# Substitutions in a minibinder against a Rhizobium GIY-YIG domain-containing protein

The binder covers a largely nonpolar surface of a Rhizobium GIY-YIG domain-containing protein, formed by the target's N-terminal helix and a helix near its C terminus. All structures and outcomes described here are computed predictions, not measurements.

Target sequence: MNEKFAEIIARLPERFEELMRMTPVINGIARPDMRGSGVYLFSEQKLDKEEPLYVGRTDRLEKRYLEHTGKSSDQSKASFAFKLARIETGKLRASYRRGGETRAALMTDPDFMAAFRRCLERVSTMNFRYVSEPDPTTQCLLEVYCSVALQSQHNTWKNH

Starting binder: SEEEREARRERLRKFAEEFIKQIRKRFEKRVKKYPESEQEARREEFEEWIKILREYFEERVKKI

Predicted complex (target, then binder):
Amino acid sequence: MNEKFAEIIARLPERFEELMRMTPVINGIARPDMRGSGVYLFSEQKLDKEEPLYVGRTDRLEKRYLEHTGKSSDQSKASFAFKLARIETGKLRASYRRGGETRAALMTDPDFMAAFRRCLERVSTMNFRYVSEPDPTTQCLLEVYCSVALQSQHNTWKNH
Amino acid sequence: SEEEREARRERLRKFAEEFIKQIRKRFEKRVKKYPESEQEARREEFEEWIKILREYFEERVKKI
């Protein structure tokens, strides 16, 4: 058990490099090799710099990509777009007790719906990278590794 | 140069600290979903994993 865990840890840097070297996918068009479980990254090209924005893992890479980028996706499927819309509109804290500010209530607000649709389009134009990984333990460790590595590259002096 | 190597050592130490912190944060959220009777055994196993992680990073720092 400890030997397998140590092997997983030792390979994380190589798996991160694999993620970063792949040619990104854009515009919601899945590729044939988006199969099975894995770790993924959304990043956005800004002027001369690419900004990482969201790292996740999934049991179904193709399905998850189409969920995040689908024009008909709801707030549960397009969870990254929903998060961006909350930031854009200032609805950063979900109110569980006030009504009107639940996820469902936000989706009835015309201004929030407009923001959500803009964020769906925004996410579909981002760079999407992924690595296939069937082992759940490796997925979790790699997701965290990638998050920390990318945060360090973009927030080196303030990440603690 | 020795200055560059020490800077690399410090970056790796900070990476390791943040990585372990995030792994622990996720563990604490997950362990609360188990019956309380199982939580202590899972914490003991988790602390063994953290020990392995610390040893791994310490060895990486030494090789710089």
């Amino acid at each position: 058990m400890n030997e397998k865990f140590a092997e997983i840890i030792a390979r994380l840097p190589e798996r991160f490099e694999e993620l970063m070297r792949m040619t990104p996918v854009i515009n919601g068009i899945a590729r044939p090799d988006m199969r099975g479980s894995g770790v993924y990254l959304f990043s956005e090209q800004k002027l001369d710099k690419e900004e990482p924005l969201y790292v996740g893992r999934t049991d179904r890479l193709e399905k998850r990509y189409l969920e995040h980028t689908g024009k008909s996706s709801d707030q549960s499927k397009a969870s990254f777009a929903f998060k961006l819309a909350r930031i854009e509109t200032g609805k950063l804290r979900a109110s569980y007790r006030r009504g009107g500010e639940t996820r469902a209530a936000l989706m009835t607000d015309p201004d929030f719906m407009a923001a959500f649709r803009r964020c769906l389009e925004r996410v579909s134009t981002m760079n999407f990278r992924y690595v296939s990984e069937p082992d759940p333990t490796t997925q979790c460790l790699l997701e965290v590794y990638c998050s920390v590595a990318l945060q360090s590259q973009h927030n080196t002096w303030k990440n603690h | 140069s020795e200055e560059e190597r020490e800077a690399r050592r410090e970056r790796l130490r900070k990476f390791a600290e943040e990585f372990i912190k995030q792994i622990r944060k996720r563990f604490e959220k997950r362990v609360k979903k188990y019956p309380e009777s199982e939580q202590e055994a899972r914490r003991e196993e988790f602390e063994e994993w953290i020990k392995i992680l610390r040893e791994y990073f310490e060895e990486r720092v030494k090789k710089i």

Helix 1 of the 64-residue binder lies along target L141 to A149, and helix 2 along target N2 to A10. Each step alters the template, the best design so far. Substitution positions always refer to the binder.

## Step 1: Q to N at position 22, I to V at position 23

In helix 1, Q22 rests on target V148, and I23 on target L141 and V144. The model predicts improved binding. N22 only grazes target V144 and V148, while V23 keeps the L141 contact. Shorter side chains may let the helices sit more comfortably, though neither substitution is tested alone. This variant becomes the template.

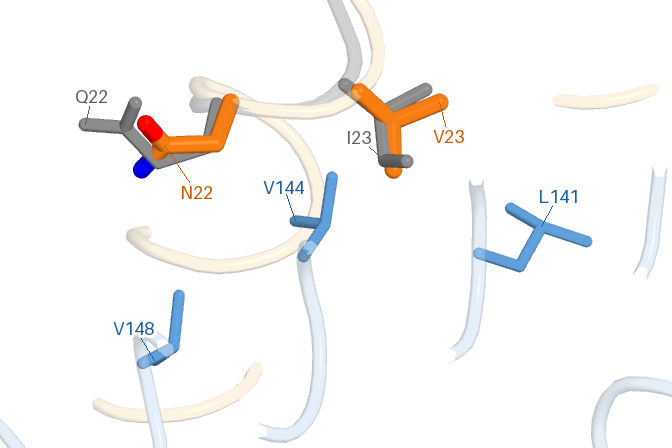
Q to N at position 22 and I to V at position 23 near target L141, V144 and V148, with old side chains gray, new ones orange and target residues blue. Dashes in these pictures mark polar contacts in a single prediction; some don't hold up in repeat predictions, and the text doesn't count them.

## Step 2: E to K at position 18, I to E at position 52

E18 in helix 1 touches target V148; I52 in helix 2 meets target M1 and F5. Carrying both substitutions, the binder is predicted to bind worse than the template. The model cannot place it reliably. Charge against nonpolar F5 may be costly, as may the charge reversal at 18.

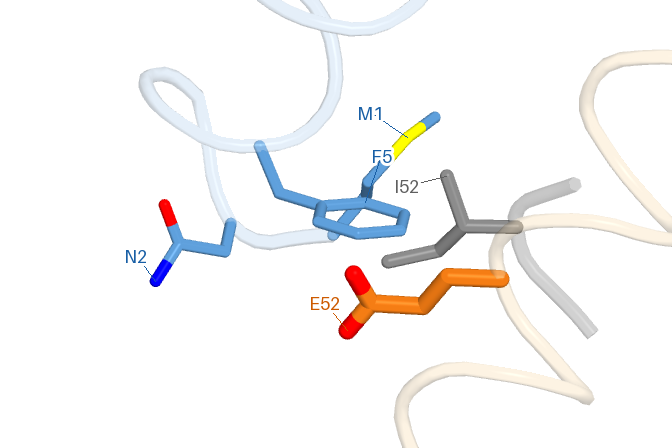
I to E at position 52, with target M1, N2 and F5.

## Step 3: F to V at position 19, R to Q at position 26

In helix 1, F19 contacts target L12, V144 and Y145, while R26 lies on target V144 and forms a salt bridge with E143. The substitutions greatly weaken predicted binding. The pose is uncertain, but valine probably underfills the ring's space, and neutral glutamine cannot form a salt bridge.

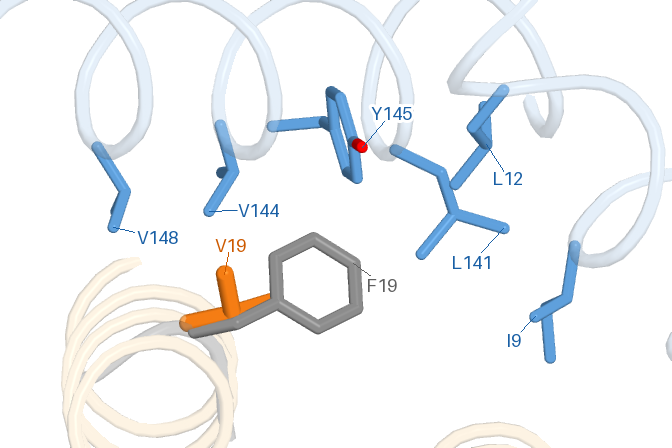
F to V at position 19, with target L12, V144, Y145 and their neighbors.

## Step 4: R to K at position 26, Y to Q at position 56

R26 pairs with target E143, and Y56 in helix 2 covers target I9 and A10. Predicted binding deteriorates relative to the template. No dependable pose emerges. Lysine retains the charge, so losing the aromatic cover is a plausible cause, though not an isolated one.

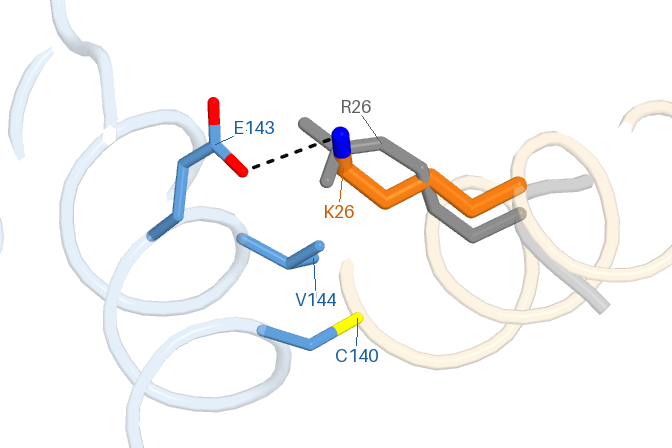
R to K at position 26, with target C140, E143 and V144.

## Step 5: R to Q at position 26, Y to L at position 56

The same residues hold target E143 and V144 (R26) and I9 and A10 (Y56). Edited this way, the binder is expected to bind much less strongly. Its placement is unresolved. Losing both a charge pair and a broad ring may loosen both helices.

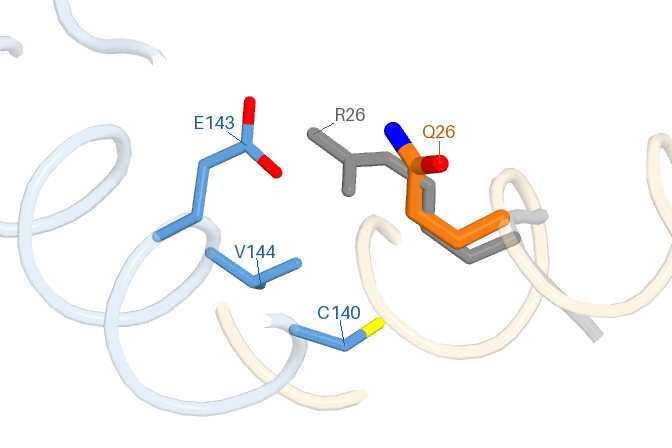
R to Q at position 26, with target C140, E143 and V144.

## Step 6: F to L at position 19, R to Y at position 30

F19 sits against target L12, V144 and Y145; R30, farther along helix 1, has no stable target contact. The model predicts severely impaired binding. It gives no trustworthy pose. Leucine may be a poor stand-in for a flat ring, but the added tyrosine could also contribute.

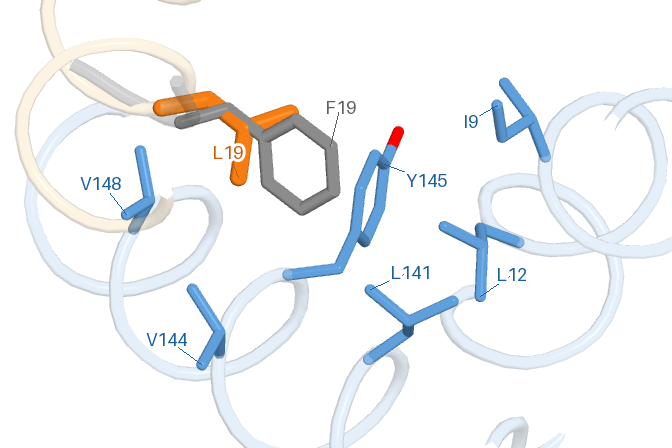
F to L at position 19, with target L12, V144, Y145 and their neighbors.

## Step 7: F to K at position 19, V to I at position 23

F19 occupies that nonpolar patch, and V23, one turn away, touches target L141. With these substitutions, the binder is predicted to bind worse than the template. The interface is left undefined. Lysine would bring charge among hydrophobic residues, while isoleucine restores the starting side chain.

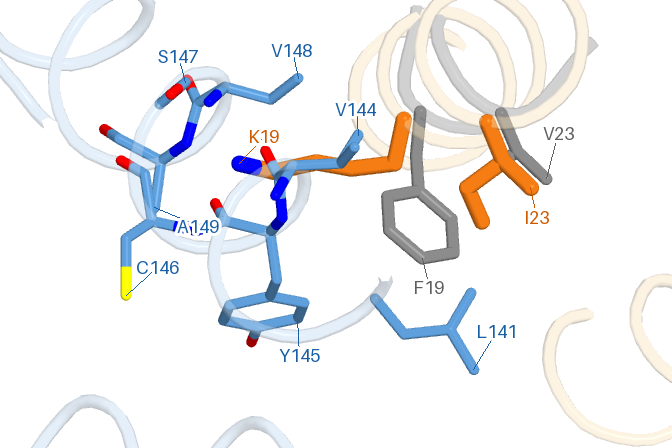
F to K at position 19 and V to I at position 23, overlaid on the earlier design's pose near target L141 and V144 to A149.

## Step 8: R to W at position 30

R30 has no lasting partner on the target. Tryptophan weakens predicted binding. The pose is unreliable, and the contacts offer no explanation.

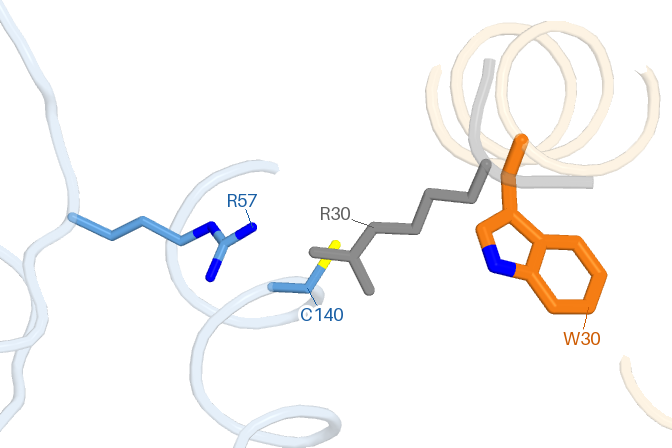
R to W at position 30, with target R57 and C140.

## Step 9: F to H at position 15, E to H at position 18

F15 in helix 1 lies across target Y145, V148 and A149, and E18 also touches V148. Computed binding falls sharply from that of the template. No clear arrangement results. Two polar rings may suit this hydrophobic surface poorly.

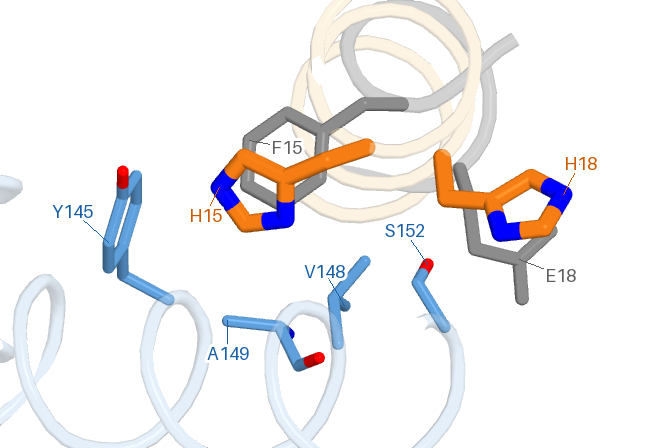
F to H at position 15 and E to H at position 18, with target Y145, V148, A149 and S152.

## Step 10: F to Y at position 15

F15 presents an entirely nonpolar ring to target Y145, V148 and A149. With tyrosine, the binder is expected to bind far less strongly. The model settles on no pose. Only a hydroxyl is added, suggesting that the site lacks room or a hydrogen-bond partner for it.

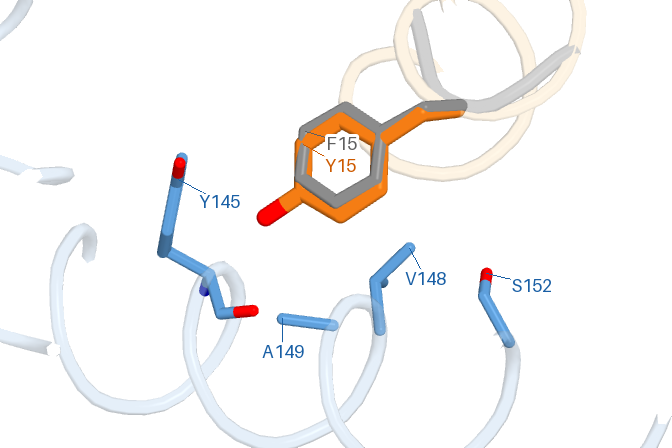
F to Y at position 15, overlaid on the earlier design's pose near target Y145, V148, A149 and S152.

## Step 11: F to A at position 15, E to D at position 18

F15 and E18 both cover target V148, with F15 also reaching Y145 and A149. The model predicts greatly impaired binding. Placement is uncertain, but both shorter side chains would presumably leave this patch more exposed.

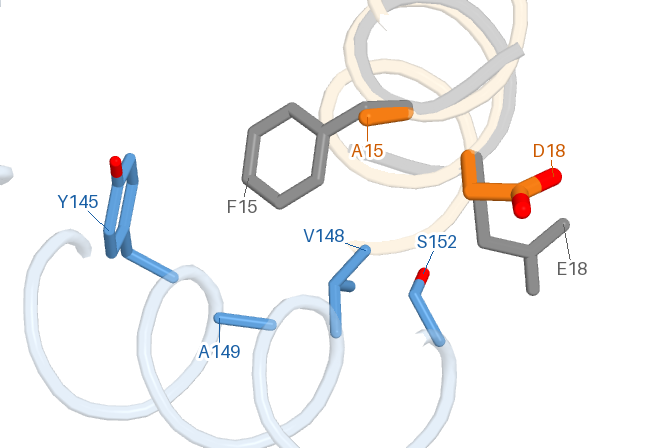
F to A at position 15 and E to D at position 18, overlaid on the earlier design's pose near target Y145, V148, A149 and S152.

## Step 12: W to S at position 49, Y to L at position 56

In helix 2, W49 rests on target F5, and Y56 on target I9 and A10. Carrying this pair, the binder is predicted to bind worse than the template. Its position is poorly determined. Removing both rings probably reduces packing against the target's N-terminal helix.

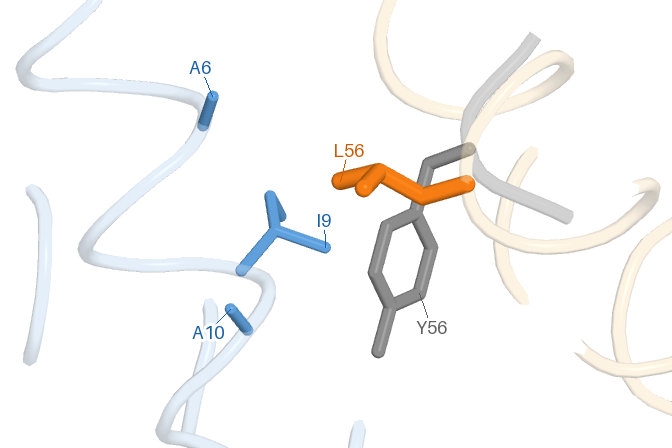
Y to L at position 56, with target A6, I9 and A10.

## Step 13: L to F at position 53

L53 in helix 2 fits against target F5 and I9. Phenylalanine weakens predicted binding considerably. No reliable complex is obtained. The ring is also hydrophobic, so size or shape is the likely difficulty.

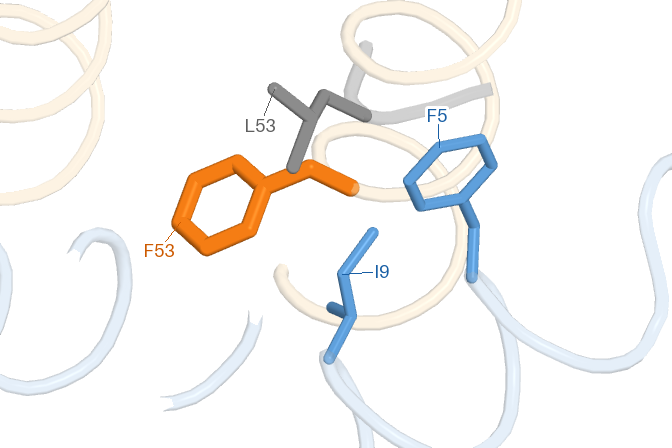
L to F at position 53, with target F5 and I9.

## Step 14: F to Q at position 15, R to Q at position 30

F15 contacts target Y145, V148 and A149, whereas R30 holds no steady contact. Predicted binding deteriorates steeply. The pose is again doubtful. The result is consistent with position 15 needing a nonpolar ring, although position 30 may share responsibility.

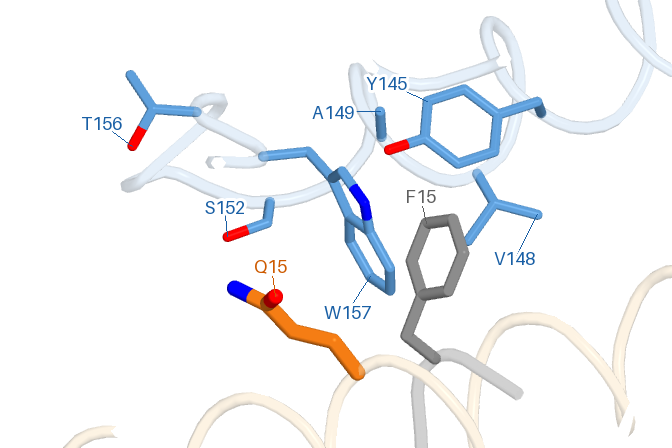
F to Q at position 15, with target Y145, V148, A149 and nearby residues.

## Step 15: R to K at position 26, R to E at position 60

R26 engages target E143 and V144; R60, late in helix 2, has no persistent target contact. So edited, the binder is expected to bind much more strongly. K26 keeps both contacts and adds target C140, while E60 stays unengaged. Binder F27 now meets target F5, and binder R30 hydrogen-bonds to target T137.

Lysine may fit more snugly, or E60 may help indirectly through charge balance; their contributions are not separated. The result suggests that the loss in step 4 came from position 56. This variant becomes the template.

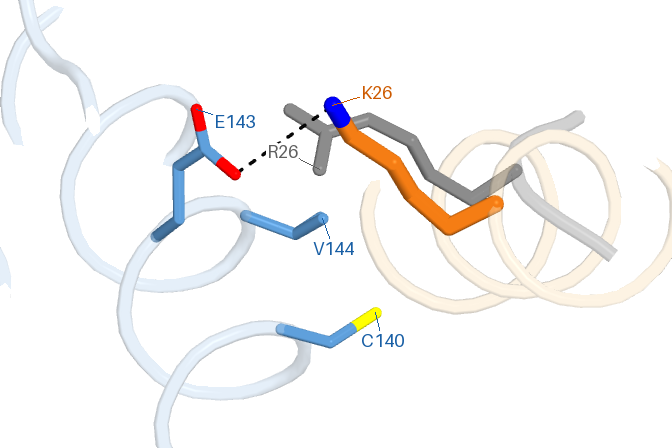
R to K at position 26, with target C140, E143 and V144.

## Step 16: E to K at position 55

E55 in helix 2 makes no regular contact with the target. The model predicts strongly impaired binding. K55 makes none either, but the contacts from binder F27 and R30 disappear. The cause is presumably indirect, perhaps altered electrostatics.

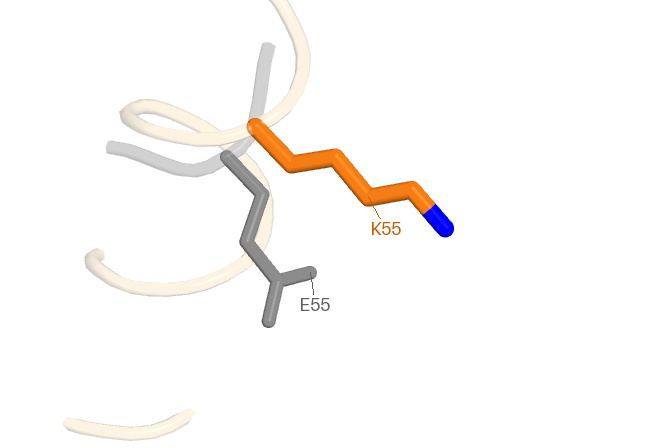
E to K at position 55, with no target residue close enough to draw.

## Step 17: N to M at position 22, E to R at position 45

N22 brushes target V144 and V148, and E45 in helix 2 brushes target M1. With both replaced, the binder is predicted to bind far worse than the template. The model finds no convincing placement. Methionine may crowd the interface, or the added positive charge may be unfavorable.

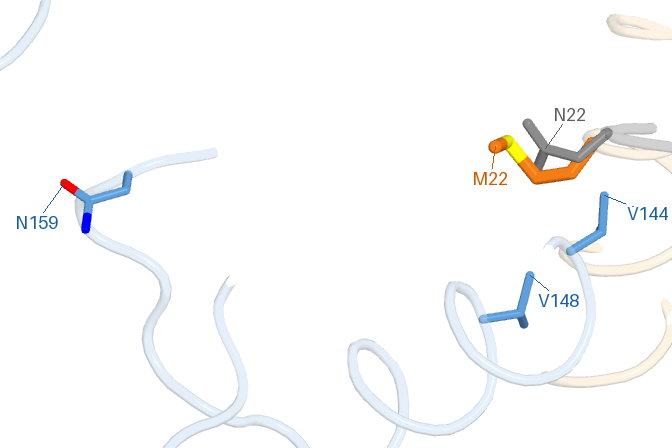
N to M at position 22, with target V144, V148 and N159.

## Step 18: L to I at position 53

L53 lies against target F5 and I9. Isoleucine strengthens predicted binding. I53 keeps both partners, and binder F19 gains target I9, while the contacts from binder F27 and R30 are lost. Those two therefore seem dispensable and are unlikely to explain step 16 alone. Isoleucine's different branching may improve the fit without phenylalanine's bulk. The substitution is retained.

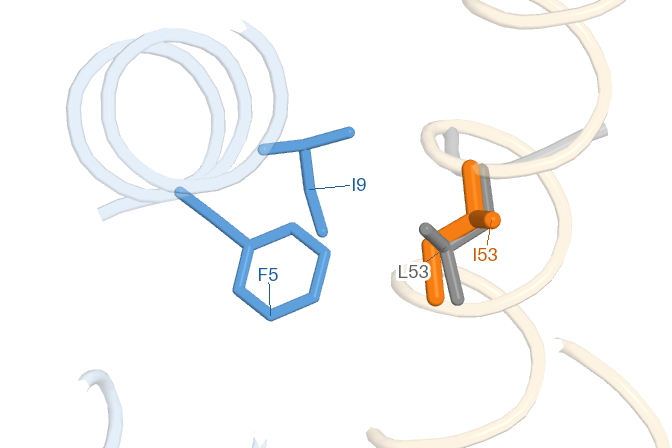
L to I at position 53, with target F5 and I9.

## The resulting binder

The best design combines the substitutions of steps 1, 15 and 18. It is predicted to bind far better than the starting binder, with a confidently modelled interface.

Final binder: SEEEREARRERLRKFAEEFIKNVRKKFEKRVKKYPESEQEARREEFEEWIKIIREYFEEEVKKI

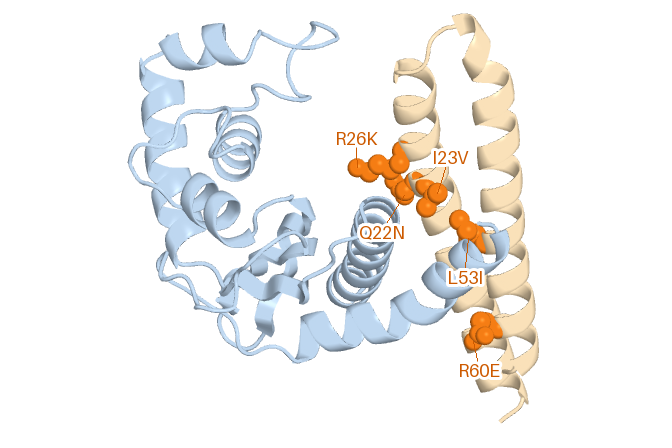
The final complex, with the target pale blue, the binder pale orange and side chains that differ from the start as orange spheres.

## What the target wants from a binder

On binder helix 1, the predictions favor phenylalanine at 15, against target Y145, V148 and A149, and at 19, against target I9, L12, V144 and Y145. Every variant replacing either fares worse, although only tyrosine at 15 is tested alone. The best design also has E18 on target V148, compact N22 and V23, and a positive K26 that pairs with target E143 while lying along C140 and V144.

On binder helix 2, they favor nonpolar cover for target F5, A6, I9 and A10: rings at 49 and 56, and isoleucine at 52 and 53.

They disfavor polar or smaller replacements in these aromatic positions, and bulky rings at 30 or 53. Variants that neutralize 26 or put a charge at 52 also lose predicted binding, always alongside another substitution. Residues without target contacts matter too: the predictions favor glutamate over lysine at 55, and the best design carries glutamate at 60.